The target was the ENTH domain-containing protein from Cyberlindnera jadinii.

Target sequence: MMSETYKLLDSALESARGVYEHDTEVTVKQLETIRQVNTATTLNYIKKEEALKRVTRKADSIEAKKEELRQLEQQLSSVESRLSSIEQLVDELEDHTKDW

Starting binder: SDEEEAEALLKAAKELARRAERFIVIIEKAAKKLKKIKKKKSPSDPKIRSKIEELEGQIRDLASALQRLAPLLSKLAEELA

Here is the predicted structure of the unmutated complex.
């Protein structure tokens, strides 16, 4: 069964996406909701790490997990690159409009 | 050893989750800056309005990408358990 955290995250992000398409002013509120759900997901990872330190892994699955981790890291790096670009553009726009 | 490799994988998975959390904070900050810009006596310049809309779209695309990544990270953590 899919975890309750996954279901909450998916539902919150889908709702935020729909509103986001129509109104920038509402978009910030939806992003705050997305942040709260993703923070809960991250905290669950931290708690699971503490539990997993007590667990021994079987050798046969380790190589598959290494490849999966490598793929996830690549995807996250792609997000990071795009995020840095957006950060820069928003800061430039903020500076351009600060005297308004 | 397998135990050393499993510990390294768990540590790396934890770091990916922390990176994802940092990215969400940054995208939220960028969205809030955009909201403040939009609330100023609005630019009559259509080029600025168009740029704001473009950035909103890019923020939406990044939120969608993170939405797809979060379940994959959680599944990896379950499989490491």

Every structure described here, and every gain, loss or lack of change, was computed rather than measured.

## Step 1

Carrying Leu10→Phe and Leu34→Phe, the binder was predicted to attach less firmly. In its first helix, Phe10 kept target Leu52 but exchanged Glu49 for Lys48. Leu34 had grazed target Val90 and Leu93, whereas the larger ring rested against Thr24 and Leu93. Binder Leu73 lost target Tyr45, so the added bulk may have disturbed packing elsewhere. The starting sequence remained the working design.

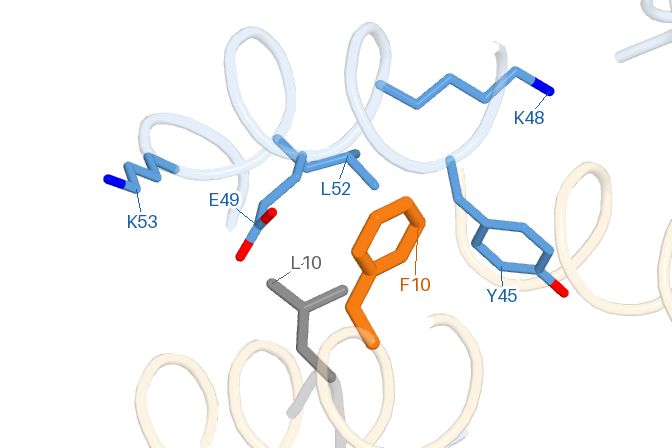
Leu10→Phe near target Lys48, Glu49 and Leu52, with the old side chain gray, the new one orange and target residues blue. Dashes in these pictures mark polar contacts in a single prediction; the discussion ignores those that don't recur across predictions.

## Step 2

The predicted affinity of the Ile48→Leu, Leu76→Phe variant stayed level with the working design. Both second-helix positions broadened their contacts: Leu48 added target Leu93 to Trp100, and Phe76 added target Glu68 and Leu72 to Lys65 and Leu69. Losing the contact with target Tyr45 may have offset this. Neither substitution was kept.

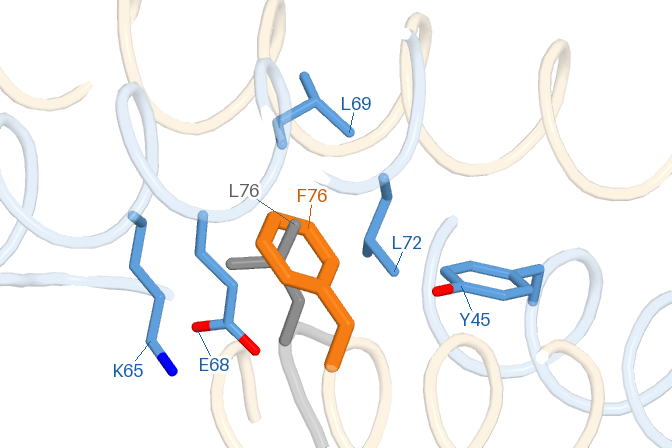
Leu76→Phe near target Lys65, Glu68, Leu69 and Leu72.

## Step 3

Were Arg60→Lys and Leu62→Trp adopted, the target was expected to be held far more weakly. Lys60 only brushed target Thr27. Trp62 met the same target residues as leucine (Val79, Arg82, Leu83 and Ile86), but binder Leu66 and Leu69 lost packing further along the helix. The indole was perhaps too large for this site, and the pair was dropped.

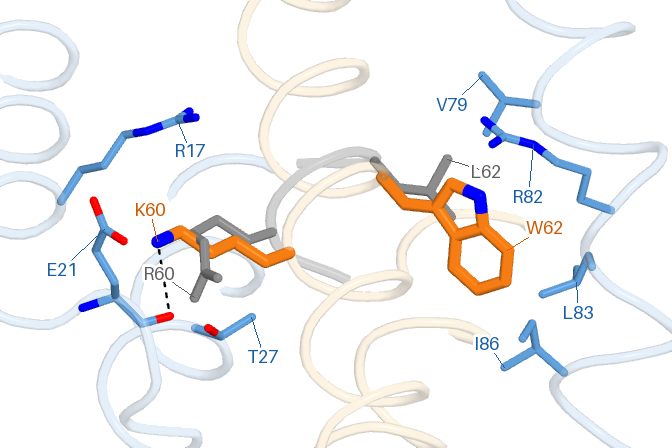
Leu62→Trp and Arg60→Lys with target Thr27, Val79, Arg82, Leu83 and Ile86.

## Step 4

With Val25→Leu and Leu34→Arg, the binder was modelled as attaching much less firmly. Leu25 settled against target Arg35, while Arg34 hydrogen-bonded to target Thr24 and left Val90 and Leu93. Binder Lys33 also lost its salt bridge to target Asp91. A charge may have been ill suited to that hydrophobic neighbourhood. Both substitutions were discarded.

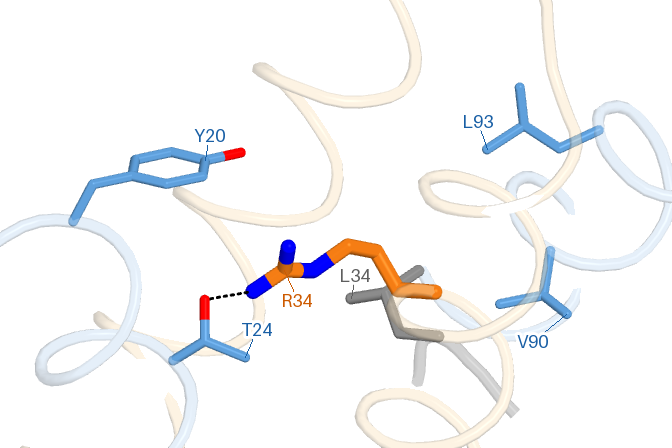
Leu34→Arg with target Thr24, Val90 and Leu93.

## Step 5

The computed affinity of the Glu3→His, Ile59→Leu variant rose above that of the working design. In the second helix, Ile59 had scarcely reached target Ile86, but leucine, which branches further from the backbone, packed against it. His3 gave up a faint contact with target Thr56. A closer hydrophobic fit was a plausible explanation, although neither substitution was tested alone. Both entered the working design.

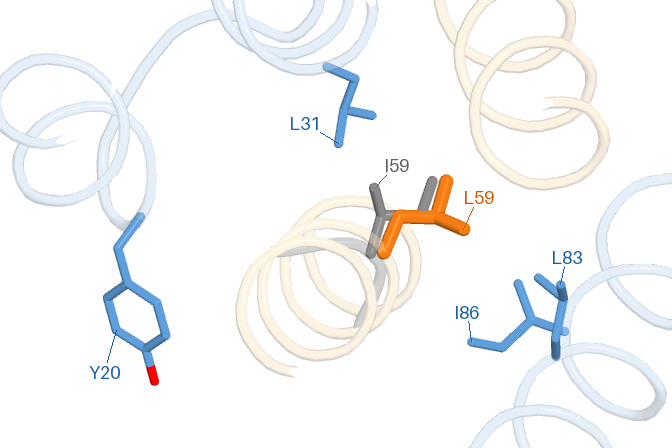
Ile59→Leu near target Leu83 and Ile86.

## Step 6

If Lys33→Arg and Ile37→Met were added, the predicted hold on the target was about equally tight. Arg33 preserved the positive charge and the salt bridges to target Asp91 and Glu94. Met37 stayed on target Leu93 and Glu94 but lost Thr97. Similar chemistry seemed to do a similar job, and neither was retained.

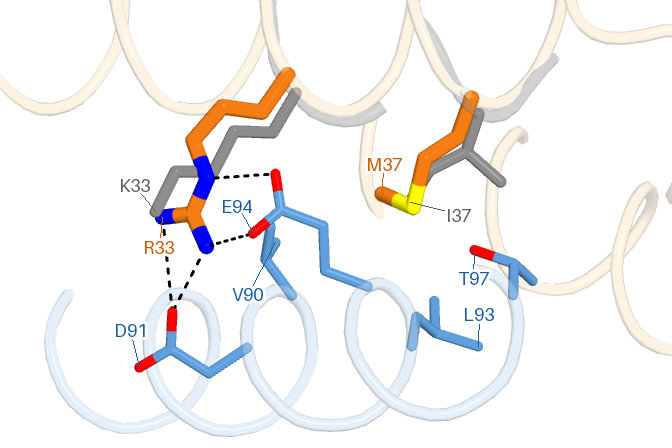
Lys33→Arg and Ile37→Met with target Asp91, Leu93, Glu94 and Thr97.

## Step 7

Bearing Asp2→Thr and Leu73→Phe, the binder was expected to attach with much the same firmness. Near the binder's N-terminus, Thr2 kept target Ile62 and traded Ala59 for Lys58. Phe73 lay against target Leu72 as leucine had, so the ring found no new partner. The binder shifted on the target, and the pair was set aside.

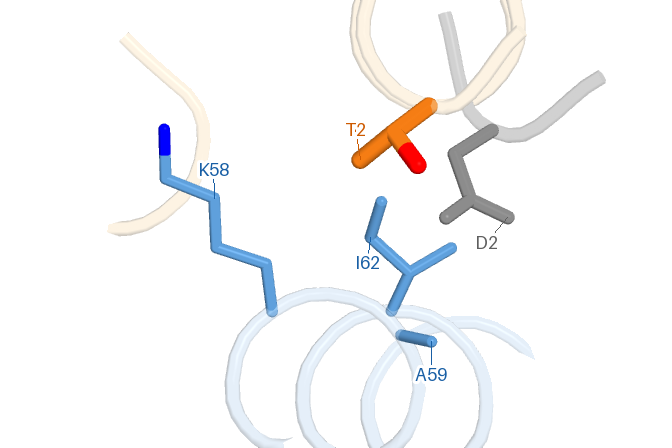
Asp2→Thr near target Lys58, Ala59 and Ile62.

## Step 8

The Ala31→Leu, Glu79→Gln variant roughly matched the working design in predicted affinity. Leu31 only skimmed target Thr27, Val28 and Leu31. Neutral Gln79 lost a salt bridge to target Lys65 but also escaped the like charge of Glu68, effects that may have cancelled. The working design stood.

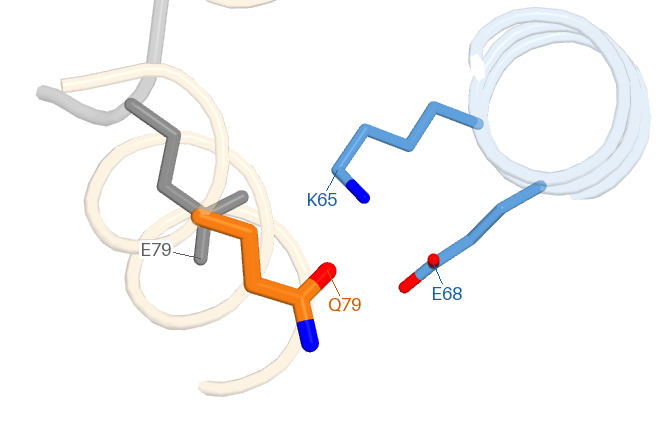
Glu79→Gln with target Lys65 and Glu68.

## Step 9

Adopting Leu34→Gln and Ser42→Thr was predicted to weaken the hold greatly. In the working design, Leu34 rested on target Val90, and Ser42, in the loop between the helices, on target Trp100. Neither replacement kept a lasting contact, the binder moved, and its Lys33 parted from target Asp91. Lost packing at this end was a likely cause, and both were rejected.

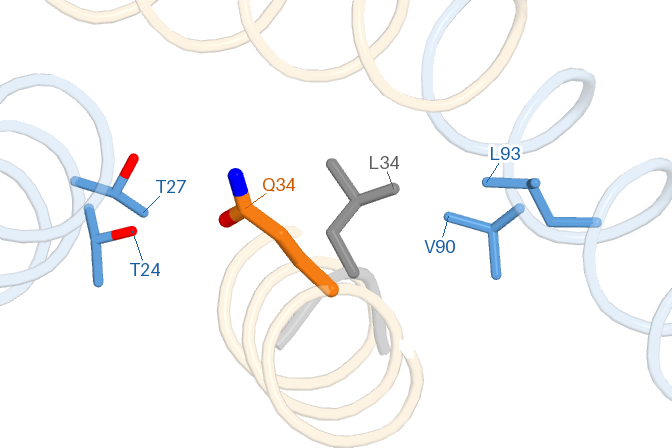
Leu34→Gln near target Val90 and Leu93.

## Step 10

Carrying Arg19→Asn and Ile27→Trp, the binder was computed to attach about as firmly as before. Asn19 forfeited arginine's salt bridges to target Glu73 and Glu80 and its hydrogen bond to Ser77. Trp27 kept target Leu83 but lost Leu31 as the binder repositioned. The contacts did not explain why these losses cost so little. Neither substitution went forward.

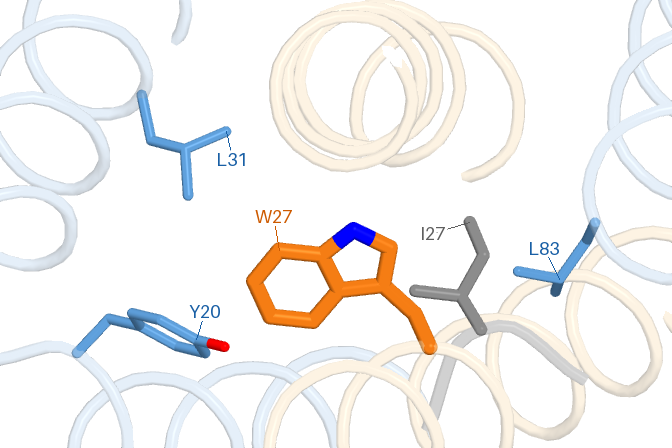
Ile27→Trp with target Tyr20, Leu31 and Leu83.

## Step 11

The modelled affinity of the Arg19→Glu, Glu21→Ser variant stayed level. Reversing the charge at binder position 19 removed the bridges to target Glu73 and Glu80, while Ser21 lost only a marginal contact with target Thr39. Salt bridges compete with hydration, which may be why these seemed dispensable. The pair was not kept.

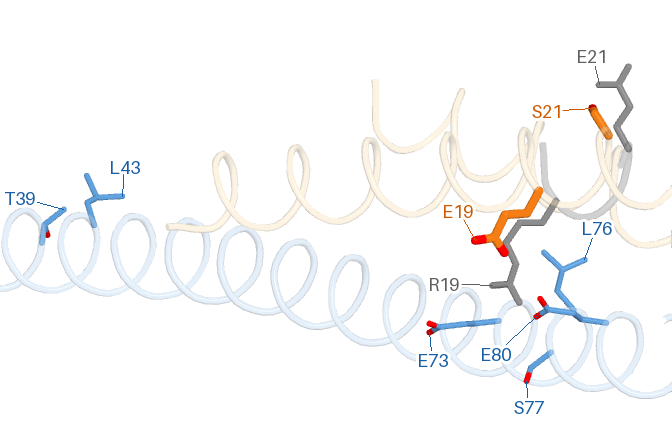
Arg19→Glu and Glu21→Ser with target Thr39, Glu73, Leu76 and Glu80.

## Step 12

Were Arg60→Val and Leu80→Ile adopted, the target was expected to be held about as tightly. Arg60 had only grazed target Thr27, so valine had little to lose. Near the binder's C-terminus, Ile80 lay against target Lys65 just as its isomer had. The working design was unchanged.

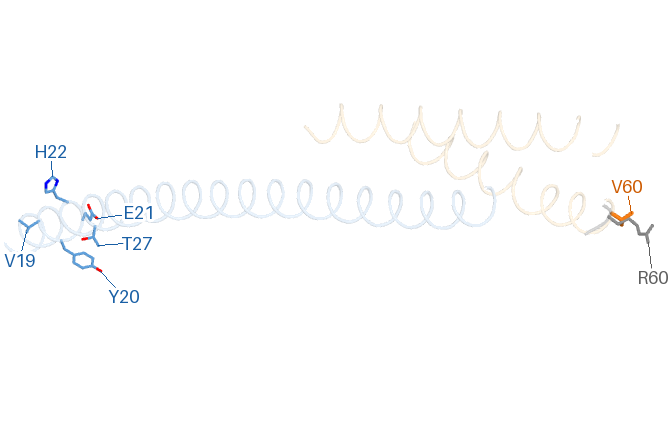
Arg60→Val near target Tyr20, Glu21 and Thr27.

## Step 13

With Leu34→Tyr and Asp61→Ala, the binder was predicted to attach far less firmly. Tyr34 left target Val90 for Val19, and the binding geometry changed. Ala61 packed against target Arg82, but neighbouring binder Leu62 lost target Val79. Both were dropped. Aromatic, charged and polar replacements of Leu34 had all accompanied setbacks, suggesting a need for leucine's shape and hydrophobicity, though each came with another substitution.

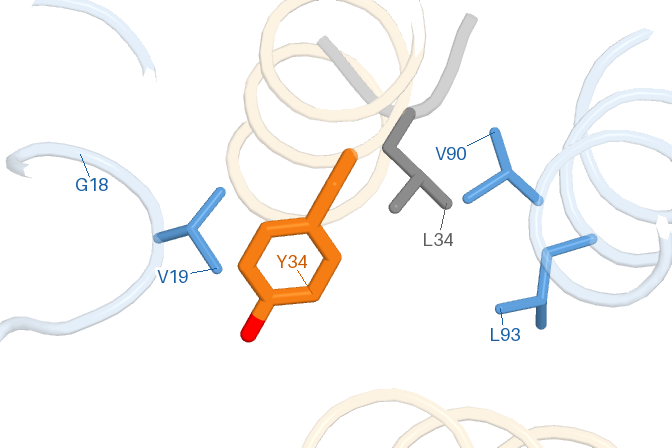
Leu34→Tyr with target Val19, Val90 and Leu93.

## Step 14

The computed affinity of the Glu28→Tyr, Leu80→Asp variant remained near that of the working design. Tyr28 shed both a salt bridge to target Arg35 and a repulsion from Glu32. Asp80 replaced packing against target Lys65 with a salt bridge to it. These may have been even trades, and neither was retained.

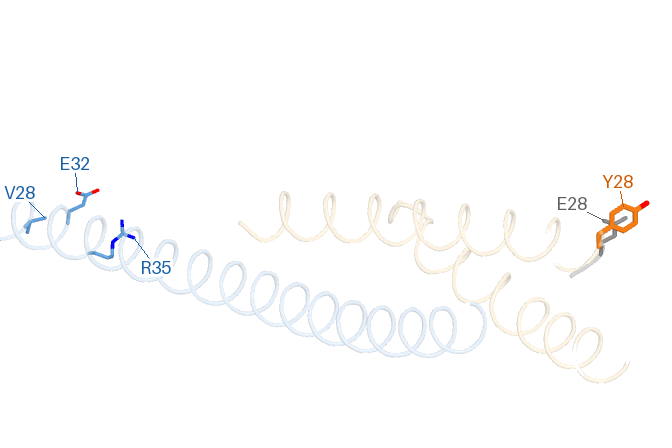
Glu28→Tyr near target Val28, Glu32 and Arg35.

## Step 15

If Gln67→Ile and Ala70→Thr were introduced, the modelled hold was about equally tight. In the second helix, Ile67 kept the contact with target Ile34, while Thr70 gained a hydrogen bond to target Asn38 and packing against Thr41. Binder Ala63 lost target Leu31. The new contacts brought no evident net benefit, and the pair was left out.

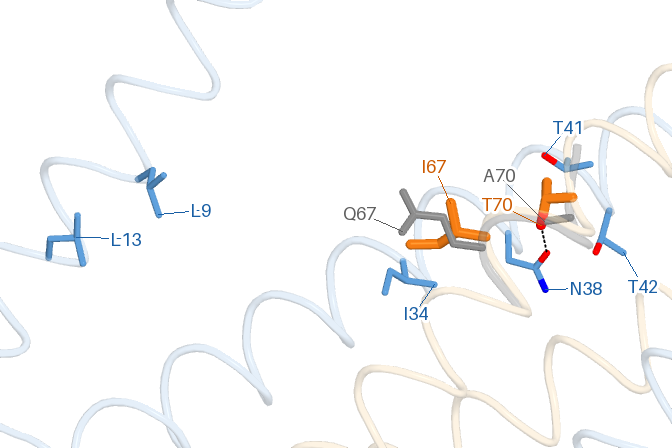
Gln67→Ile and Ala70→Thr with target Ile34, Asn38 and Thr41.

## Step 16

Bearing Arg19→Val and Lys51→Arg, the binder was expected to attach with similar firmness. It shifted position, with Val19 making no stable contact and Arg51 brushing target Leu89 as lysine had. This again suggested that the polar network of binder Arg19 contributed little. Neither substitution was taken up.

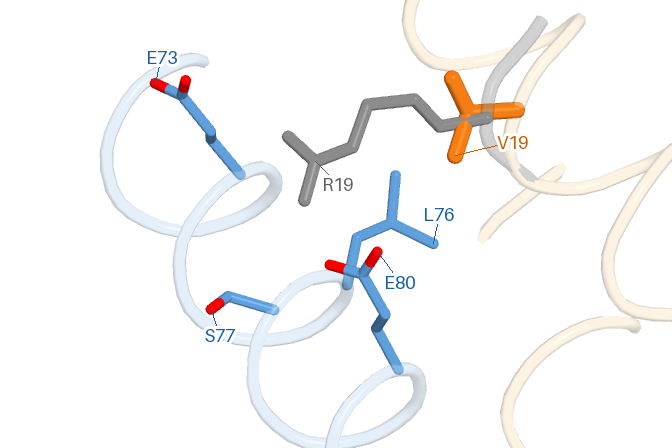
Arg19→Val near target Glu73, Leu76, Ser77 and Glu80.

## Step 17

The predicted affinity of the Ile37→Met, Leu80→Ile variant sank below that of the working design. Met37 again lost target Thr97, Ile80 kept target Lys65, and binder Glu5 lost its bridge to target Lys66. Each substitution had appeared earlier in a neutral pair, and the contacts gave no clear reason for the decline. Both were discarded.

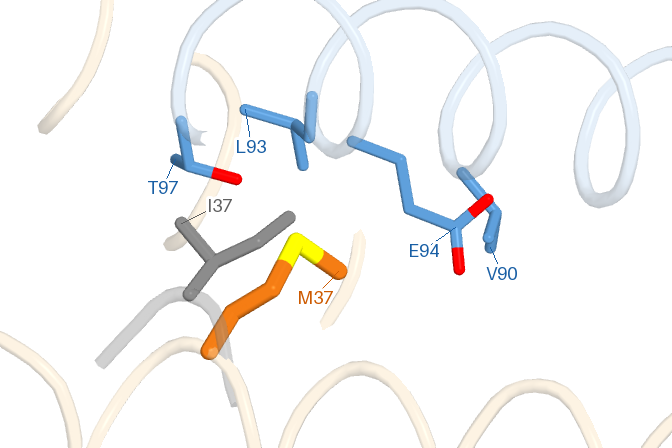
Ile37→Met near target Leu93, Glu94 and Thr97.

## Step 18

Were Ala20→Asn and Phe23→Tyr adopted, the target was predicted to be held more tightly. Midway along the first helix, the longer Asn20 packed against target Leu76, which alanine had hardly reached. Tyr23 added a hydroxyl while keeping the ring's contacts with target Leu76, Glu80 and Leu83. The binder resettled, giving up contacts with target Leu31, Arg35 and Leu72. Fuller packing around target Leu76 may have outweighed those losses, but the two substitutions could not be judged separately. Both joined the working design.

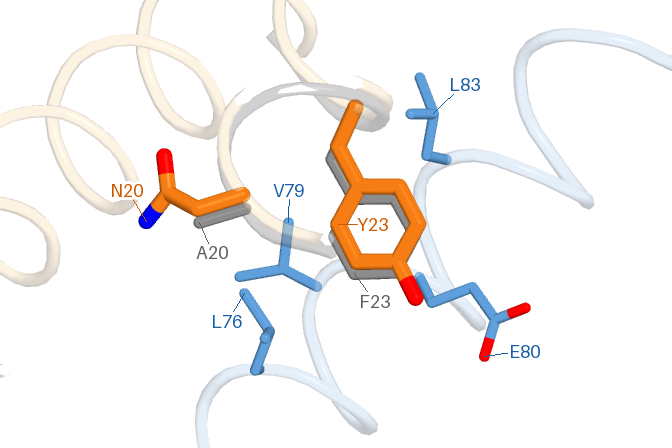
Ala20→Asn and Phe23→Tyr with target Leu76, Val79, Glu80 and Leu83.

## Step 19

Carrying Ile48→Val and Ala65→Val, the binder was computed to attach with roughly equal firmness. The shorter Val48 still reached target Trp100, and Val65 turned a glancing contact with target Val79 into packing. These small changes in hydrophobic volume appeared to be tolerated, but were not kept.

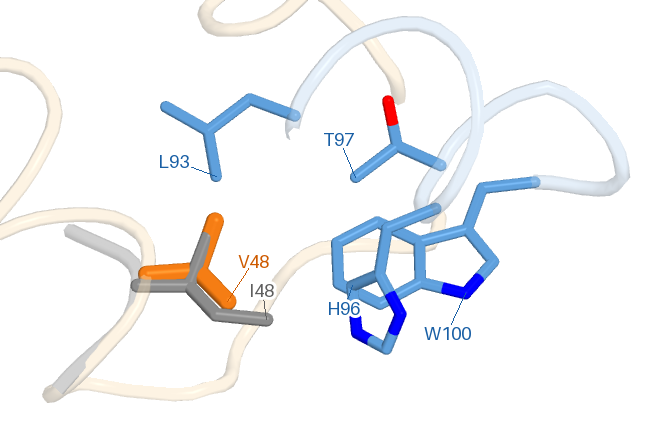
Ile48→Val near target Leu93, His96 and Trp100.

## What the predictions favored

The best design came from step 18 and carried Glu3→His, Ala20→Asn, Phe23→Tyr and Ile59→Leu. It was predicted to bind far better than the starting binder, with a confidently modelled interface.

Final binder: SDHEEAEALLKAAKELARRNERYIVIIEKAAKKLKKIKKKKSPSDPKIRSKIEELEGQLRDLASALQRLAPLLSKLAEELA

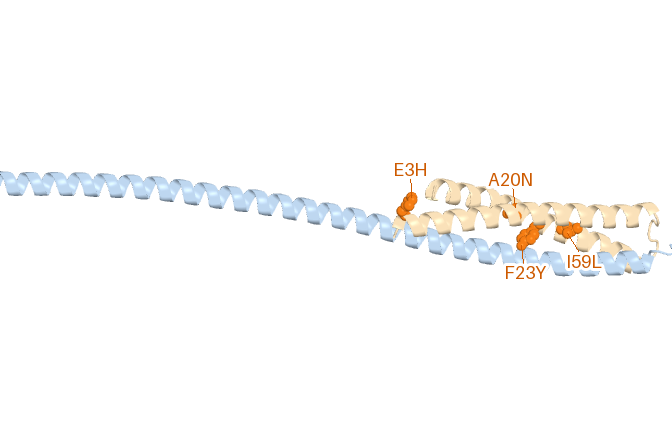
The final complex, with the target pale blue, the binder pale orange and the substituted side chains as orange spheres.

The predictions favored two binder helices lying along the target's hydrophobic stripe from Ile62 to Trp100. In the first helix, aliphatic Leu16, Ile26, Ile27, Leu34 and Ile37 supplied packing, Asn20 and aromatic Tyr23 together covered target Leu76, and a positive charge at position 33 met target Asp91. In the second, leucines at 55, 59, 62, 66, 69, 72, 73 and 76 followed the target from Leu89 back to Lys65.

Modest changes that closed gaps near target Leu76 and Ile86 featured in the favored pairs, whereas rearranging charges at binder positions 19, 28, 79 and 80 made little difference. With the caution that every substitution had a partner, the predictions argued against replacing binder Leu34 with an aromatic, polar or charged residue, enlarging Leu62 to tryptophan, or combining Met37 with Ile80.